Interviewer: The binder covers a mostly helical patch, with adjoining loops, on an acyl-CoA-binding protein from Aspergillus.

The target is: MSVPTFTAALTASQNKEKYSAKVQELAAAINADALSSAIEAILSGGDDATVSDAEQSKALTAGFEYATELVKELKSSPGNDDKLKLYAFFKRSKNEEPAAPGAFSFEAKYKYNAWKEIKDISQQRAQALYIQKVNALLESIGTN

The starting nanobody is: EVQLVESGGGLVQAGGSLRLSCVASGITVENSALAWYRQPPGNERDWVATIFNDKIEYADSVKGRFTVSRDNAKNTLYLQMNSLEPEDTATYYCWDFWNEIWGQGTLVTVSS

Co-folded model of the target and the binder:
Amino acid sequence: MSVPTFTAALTASQNKEKYSAKVQELAAAINADALSSAIEAILSGGDDATVSDAEQSKALTAGFEYATELVKELKSSPGNDDKLKLYAFFKRSKNEEPAAPGAFSFEAKYKYNAWKEIKDISQQRAQALYIQKVNALLESIGTN
Amino acid sequence: EVQLVESGGGLVQAGGSLRLSCVASGITVENSALAWYRQPPGNERDWVATIFNDKIEYADSVKGRFTVSRDNAKNTLYLQMNSLEPEDTATYYCWDFWNEIWGQGTLVTVSS
């Protein structure tokens, strides 16, 4: 099982058939086979799953960056729970920690707690899970 | 562009009630995470209440007196303030969690 709707979007982007110029630009050099193999390997593994192959690692990073732009093509905004998951996977994918919440920074509490739940997964697994979430949102919400 | 416009502030006697409105544009209140904050004169901005999905949370100082609700058809978030005390005097702000946008604020003055 892979990310079929995401993969179709990537093909359409690479063929310049759909989406914005920025989305197409990010798609252009992605090795789709290496990306698909990396995602499959990581999603079938555990929390610490990684790929050691240089082409797979490069494709995964590029695929993640593409996904962060592709998600903007959704017809409508995702719900708040999906936004928190995307946020947490994004922060972990960038190897960034959100600010710890202060006593009067309630919004930081939600963001921090979402990240904290997955902070121990590998960076590459966070990238794959981000792509998987984008694939699910493409299926459920759609694009224009 | 996302905008939040608060209204409903004014002068009220202690023990009285007011309802504040936060009208949103550029976002849908139903699908947004929003909060009410207040800034007493000469003091820092304090959290009042948050709505995230259907979960509403309140600061201890207002719990039981203030109620958050929304009207999705009017794209408006409300803050019903009952049993007002002079310590509730502040400028009240609506805050959008994801866009990190404040409204202009609406002043509430509670006289003794």
């Amino acid at each position: 099982m892979s990310v079929p709707t995401f993969t179709a979007a990537l093909t359409a982007s690479q063929n310049k058939e759909k989406y914005s110029a920025k989305v197409q630009e990010l798609a252009a050099a992605i090795n789709a086979d290496a990306l698909s193999s990396a995602i499959e390997a990581i999603l079938s593994g555990g929390d610490d799953a990684t790929v050691s192959d240089a082409e797979q690692s490069k494709a995964l990073t590029a695929g993640f960056e593409y996904a962060t732009e592709l998600v903007k093509e959704l017809k409508s905004s995702p719900g708040n729970d999906d936004k928190l998951k995307l946020y947490a996977f994004f922060k972990r994918s960038k190897n960034e920690e959100p600010a710890a919440p202060g006593a009067f920074s309630f919004e930081a509490k939600y963001k921090y707690n979402a990240w904290k739940e997955i902070k121990d997964i590998s960076q590459q697994r966070a990238q794959a899970l981000y792509i998987q979430k984008v694939n699910a949102l493409l299926e459920s919400i759609g694009t224009n | 562009e996302v905008q939040l416009v608060e209204s409903g502030g004014g002068l009220v006697q202690a023990g009285g009630s007011l309802r504040l409105s936060c009208v949103a544009s550029g976002i849908t209140v139903e699908n947004s995470a929003l909060a009410w904050y207040r800034q007493p004169p000469g003091n820092e901005r304090d959290w009042v209440a948050t709505i995230f999905n259907d979960k509403i949370e309140y600061a201890d100082s207002v719990k039981g007196r203030f109620t958050v609700s929304r009207d999705n058809a009017k794209n408006t978030l409300y803050l019903q303030m009952n049993s007002l005390e002079p310590e509730d005097t502040a400028t009240y702000y609506c805050w959008d969690f994801w866009n990190e946008i404040w409204g202009q604020g609406t002043l509430v003055t509670v006289s003794s």

How does it sit there?

Designer: Its CDR2 meets target N80, D81 and L84, its CDR3 reaches E107, Y110 and K111, and its framework touches F106 and E107. Numbering runs sequentially along each chain, not by an antibody scheme. All the structures and effects on binding here are computational judgments, not measurements.

Interviewer: Each variant is compared with the parent, the best design so far. Does S32→G with F97→R weaken the interaction?

Designer: Yes, the predicted interaction is much weaker, with no reliable placement on the target. In the parent, S32 in CDR1 grazes target N80, and F97 in CDR3 lies against target E107, Y110 and K111. Arginine may sit badly beside that lysine, and glycine may loosen the loop, but the effects can't be separated.

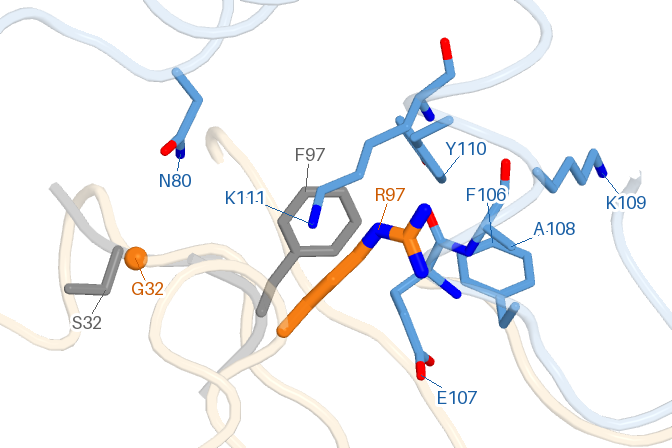
F97→R and S32→G laid onto the parent's pose near target N80, E107, Y110 and K111, with old side chains gray, new ones orange and target residues blue. Dashes in these pictures mark polar contacts in a single prediction; the text counts only contacts that most of the models share.

Interviewer: Does the variant with F52→Y and N53→I hold on more tightly?

Designer: Seemingly not; its modelled grip loosens sharply, and its position becomes uncertain. In the parent's CDR2, F52 rests against target N80, L84 and Y110, while N53 hydrogen-bonds to target N80 and D81. Isoleucine's side chain can't make those bonds, and tyrosine adds a hydroxyl that may not fit.

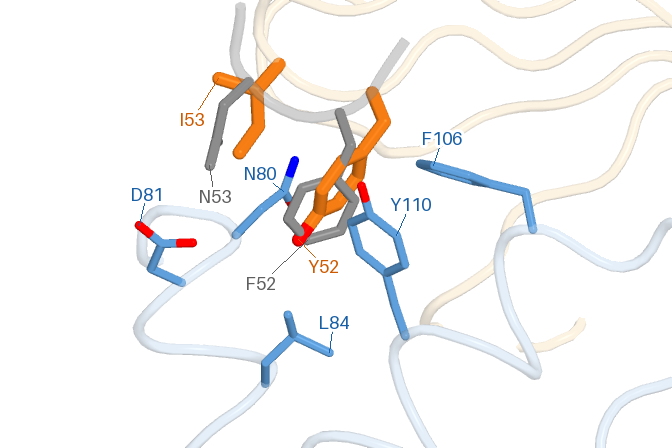
F52→Y and N53→I beside target N80, D81, L84 and Y110.

Interviewer: What happens to affinity when A33→L and F97→Q are introduced?

Designer: Predicted affinity falls. In CDR1, A33 only brushes target N80, whereas leucine reaches Y110. Q97 keeps target E107 and makes a backbone hydrogen bond to K111, but gives up the ring's packing against Y110 and K111. Binder N31 and S32 gain backbone bonds to target K83 and N80, respectively. The lost packing may outweigh these gains.

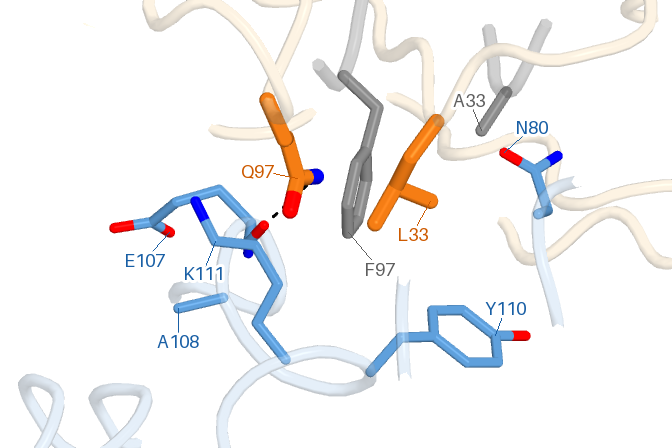
A33→L and F97→Q near target N80, E107, Y110 and K111.

Interviewer: Tell me what T28→D with F97→L does to affinity.

Designer: It raises predicted affinity, and this variant becomes the parent. Position 28, in CDR1, has no lasting target contact before or after. L97 keeps target E107 and K111, trades Y110 for F106, and adds a backbone hydrogen bond to K111. Binder A35 and W95 also pick up target F106, while W47 loses it. The smaller leucine may seat better, though an indirect contribution from D28 remains possible.

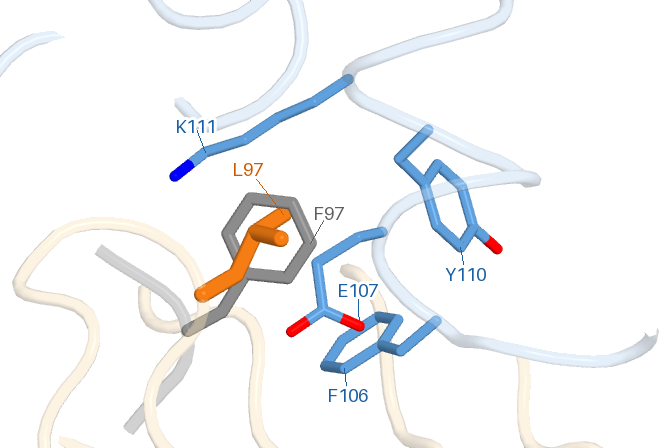
F97→L among target F106, E107, Y110 and K111.

Interviewer: Gain, loss or no change from N53→L?

Designer: A large predicted loss, with no dependable binding arrangement. Leucine is close to asparagine in size but lacks the amide that bonds to target N80 and D81. That suggests this site needs polar groups.

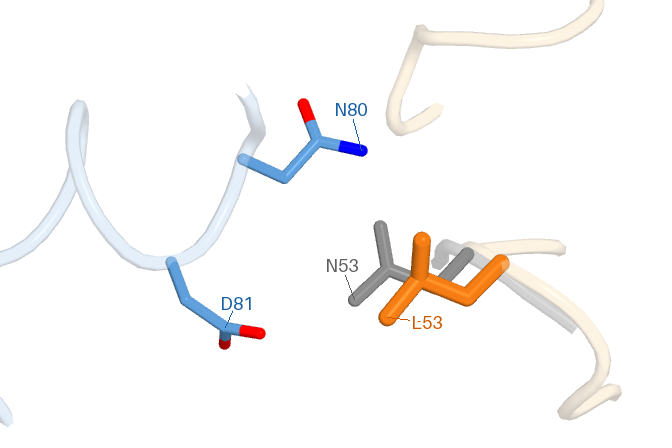
N53→L laid onto the parent's pose beside target N80 and D81.

Interviewer: What does N53→T do to binding?

Designer: It greatly weakens predicted binding. Threonine keeps the hydrogen bond to target N80 but loses D81. Target F106 shifts from binder A35, W95 and L97 back to W47, and gains at binder N31 and Y37 don't compensate. Polarity alone seems insufficient; asparagine's longer amide probably matters because it reaches both partners.

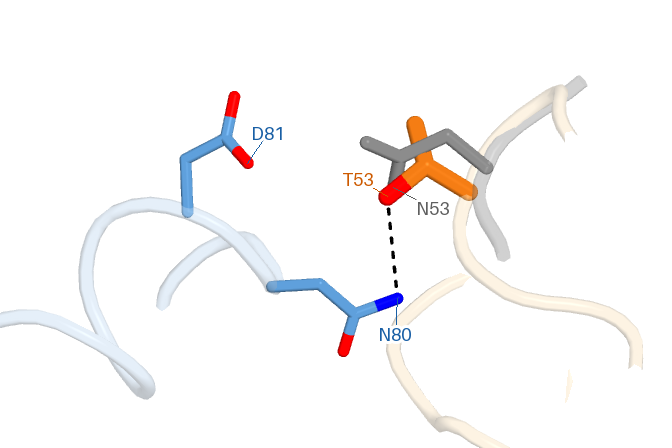
N53→T beside target N80 and D81.

Interviewer: Does I51→F with E100→D weaken the interaction?

Designer: Yes, severely in the prediction, which can't place the binder with confidence. The parent's I51, in CDR2, skims target F106, and its E100, in CDR3, forms a salt bridge with target K111. Aspartate keeps the charge but may fall short, while phenylalanine may crowd its own loop. Either could be responsible.

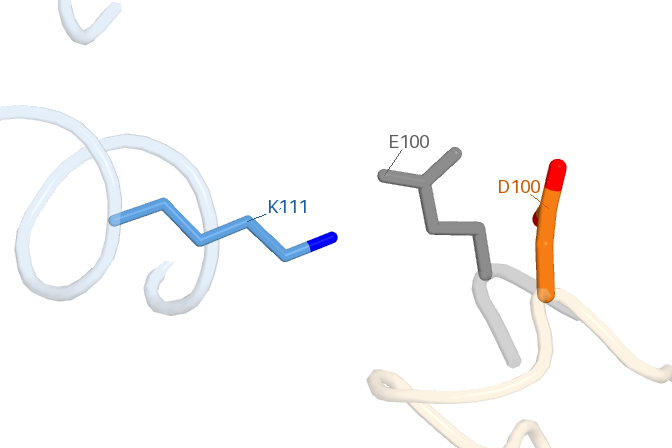
E100→D beside target K111.

Interviewer: Does the A33→I variant hold on more tightly?

Designer: Seemingly yes; its modelled grip tightens, so it becomes the parent, carrying D28 and L97 along. Alanine hardly reaches target N80 and F106, whereas isoleucine nestles against N80 and Y110. Binder N31 gains hydrogen bonds to the backbone of target S77 and, through its own backbone, to K83. Binder Y37 settles against target E107, although A35, W95 and L97 lose F106. Isoleucine probably fills spare room and steadies CDR1.

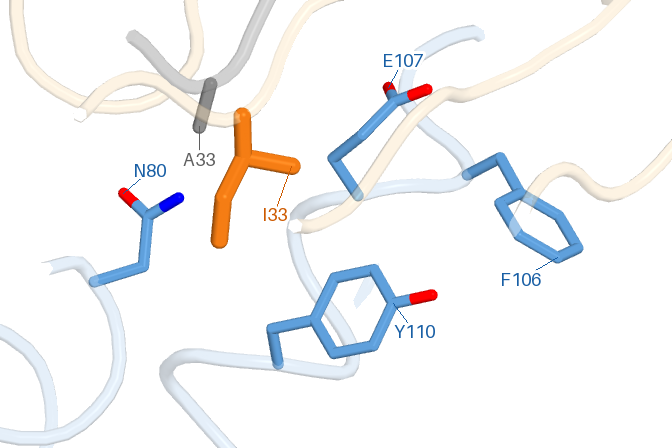
A33→I near target N80, F106, E107 and Y110.

Interviewer: What happens to affinity when L97→Q is introduced?

Designer: Predicted affinity falls steeply. Glutamine keeps leucine's contacts with target E107 and K111, adds A108, and hydrogen-bonds to the backbone of E107, Y110 and K111. But binder N31 loses its bond to target S77, and I33 loses target N80. The new bonds may come at the expense of how CDR1 sits, so extra hydrogen bonds needn't mean a better interface.

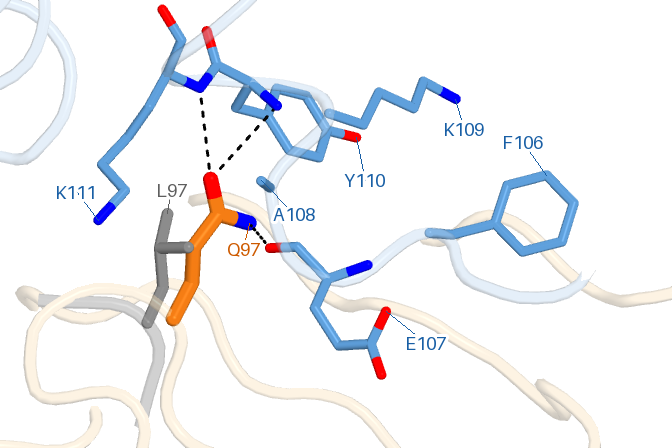
L97→Q beside target E107, A108, Y110 and K111.

Interviewer: Tell me what A35→H with L97→K does to affinity.

Designer: It lowers predicted affinity drastically, and the binder adopts a different pose. The parent's A35, in CDR1, and L97 both touch target E107. H35 finds no stable partner, and K97 merely brushes target K72 and L74. Bulk at 35 or positive charge near target K111 could each disfavor the original arrangement.

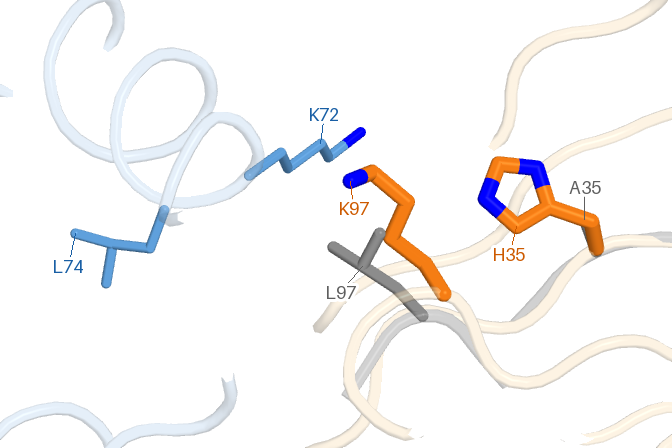
A35→H and L97→K, with the old binder laid onto the new pose near target K72 and L74.

Interviewer: Gain, loss or no change from I33→V with L97→F?

Designer: A heavy predicted loss. Valine, a carbon smaller than isoleucine, keeps target N80 but loses Y110, and binder N31 loses its bond to target S77. The restored F97 touches target E107 and K111, as leucine does. The missing Y110 contact is a plausible cause, but the returning ring may contribute too.

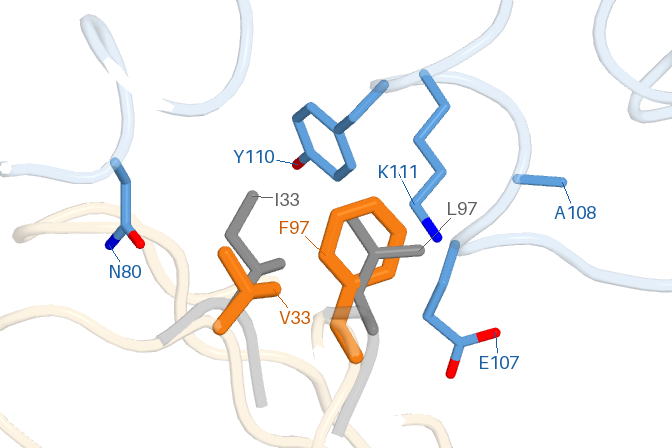
I33→V and L97→F near target N80, E107, Y110 and K111.

Interviewer: What does T50→S with L97→I do to binding?

Designer: It weakens modelled binding substantially. T50, in CDR2, both hydrogen-bonds to target E107 and leans against it; serine loses these contacts and touches F106 instead. I97 retains target E107 and K111 and adds a backbone bond to K111, while binder N31 again loses target S77. Threonine's methyl may help aim its hydroxyl, though the altered branching at 97 could also matter.

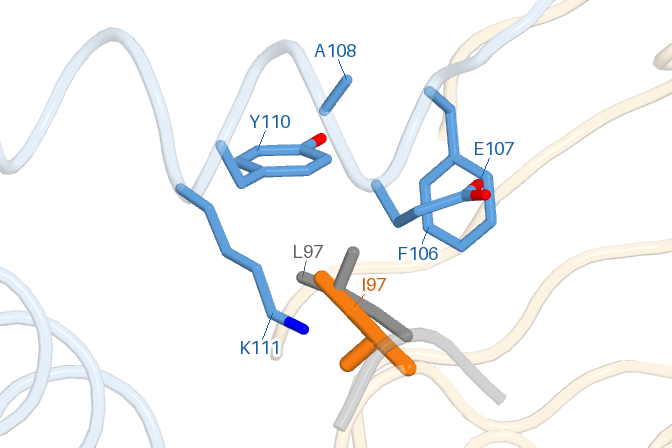
L97→I beside target F106, E107, Y110 and K111.

Interviewer: Does N31→I with L97→V weaken the interaction?

Designer: Yes, the computed interaction is far weaker, and no trustworthy complex emerges. The parent's N31, in CDR1, lies along target P78 and G79 and bonds to S77 and K83. Isoleucine lacks the amide for the S77 bond, and valine at 97 has less reach toward target E107 and K111. Both may cost something.

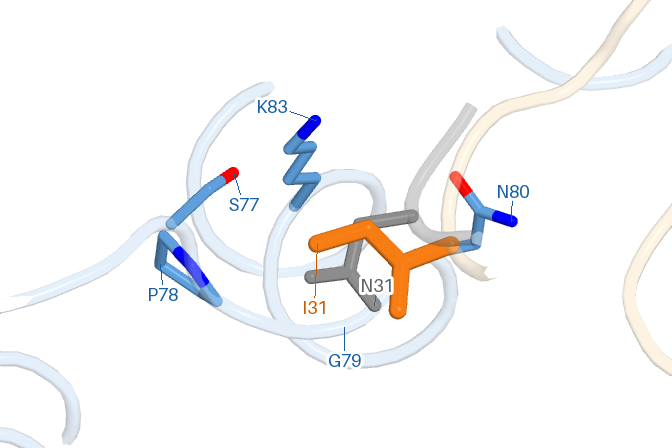
N31→I laid onto the parent's pose near target S77, P78, G79 and K83.

Interviewer: Does the variant with E30→T and A35→R hold on more tightly?

Designer: Seemingly not; its predicted grip is far looser, and its placement is unresolved. The parent's E30, in CDR1, has only glancing contact with target N80, while A35 sits against target E107. Arginine could pair with that glutamate in principle, but may be too large for the space. Histidine's result is consistent with that, though neither comes without a second substitution.

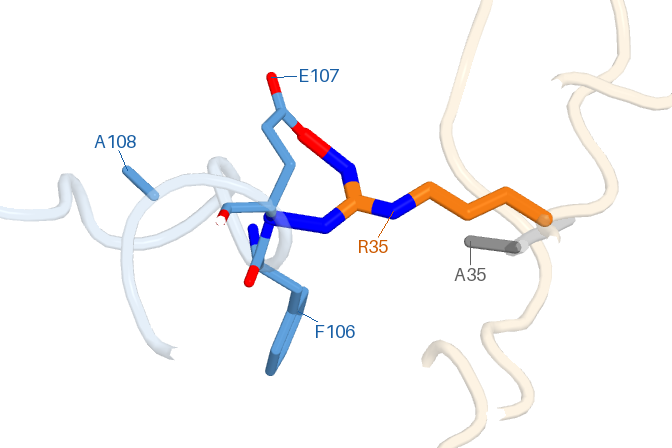
A35→R near target F106, E107 and A108.

Interviewer: What happens to affinity when N31→G and F52→Y are introduced?

Designer: Predicted affinity drops a long way, with no convincing docked position. Glycine removes the side chain lying along the target's S77 to G79 loop. Tyrosine again brings a hydroxyl to the ring that meets target N80, L84 and Y110, where burying it could be costly. Both Y52 variants carry another substitution, so the tyrosine's share is unclear.

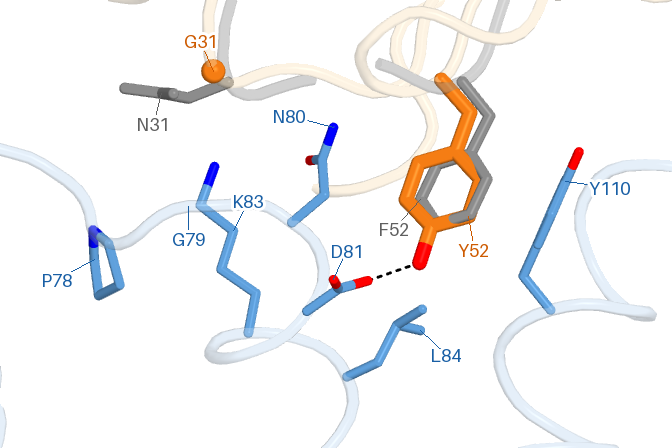
N31→G and F52→Y near target P78, G79, N80, L84 and Y110.

Interviewer: Tell me what I33→M does to affinity.

Designer: It lowers predicted affinity markedly, leaving the binder without a credible position. Methionine is also hydrophobic, but it is longer, unbranched and more flexible. Isoleucine's compact shape presumably fits better against target N80 and Y110, although there are no reliable new contacts to confirm that.

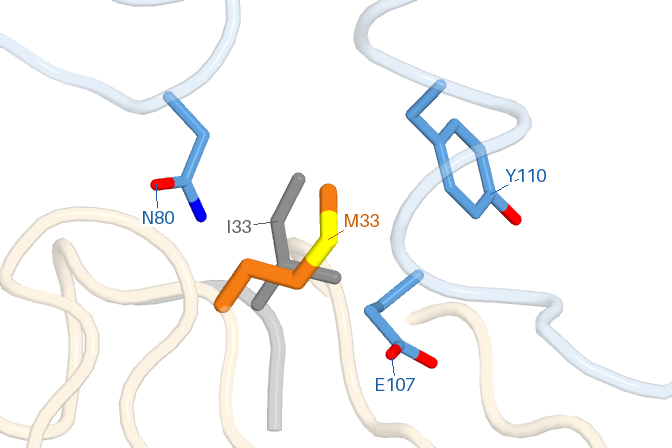
I33→M near target N80, E107 and Y110.

Interviewer: Which design comes out best overall?

Designer: The one carrying T28→D, A33→I and F97→L. It is predicted to bind far better than the starting nanobody, and its interface is modelled with confidence.

Its sequence is: EVQLVESGGGLVQAGGSLRLSCVASGIDVENSILAWYRQPPGNERDWVATIFNDKIEYADSVKGRFTVSRDNAKNTLYLQMNSLEPEDTATYYCWDLWNEIWGQGTLVTVSS

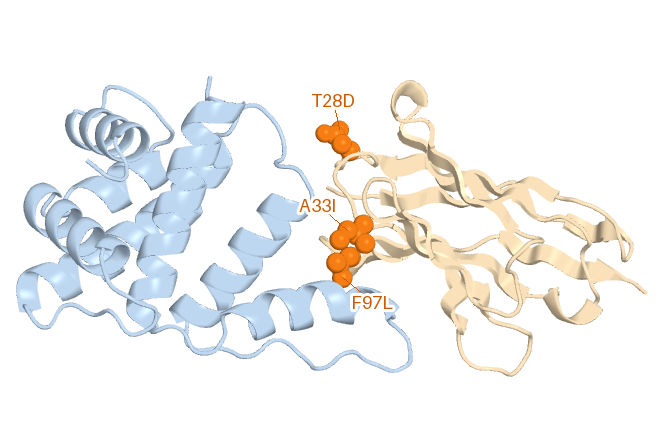
The final complex, with the target pale blue, the binder pale orange and the side chains that differ from the start as orange spheres.

Interviewer: So what does this target want from a binder?

Designer: The predictions favor closely fitted hydrophobic side chains bordered by well-placed polar ones. Single substitutions give the clearest evidence: isoleucine at 33 against target N80 and Y110, asparagine at 53 bonding to N80 and D81, and leucine over glutamine at 97 against E107 and K111.

Paired substitutions suggest, less firmly, keeping the binder's N31 amide for the target's S77 loop, A35 small, F52 against target L84, and E100 paired with target K111. Binder T50, Y37 and W95 all hydrogen-bond to target E107. Binder W47 and E57 cover target F106, with E57 also bridging to K109, and W98 spans target N80, K83, L84, Y87 and K111. Of these, only T50 is ever varied.

The predictions argue against losing the amide at 53, putting methionine at 33 or glutamine at 97 and, more tentatively, adding bulk at 35 or positive charge at 97. Even conservative substitutions can fare badly here, so shape appears to matter as much as chemical class.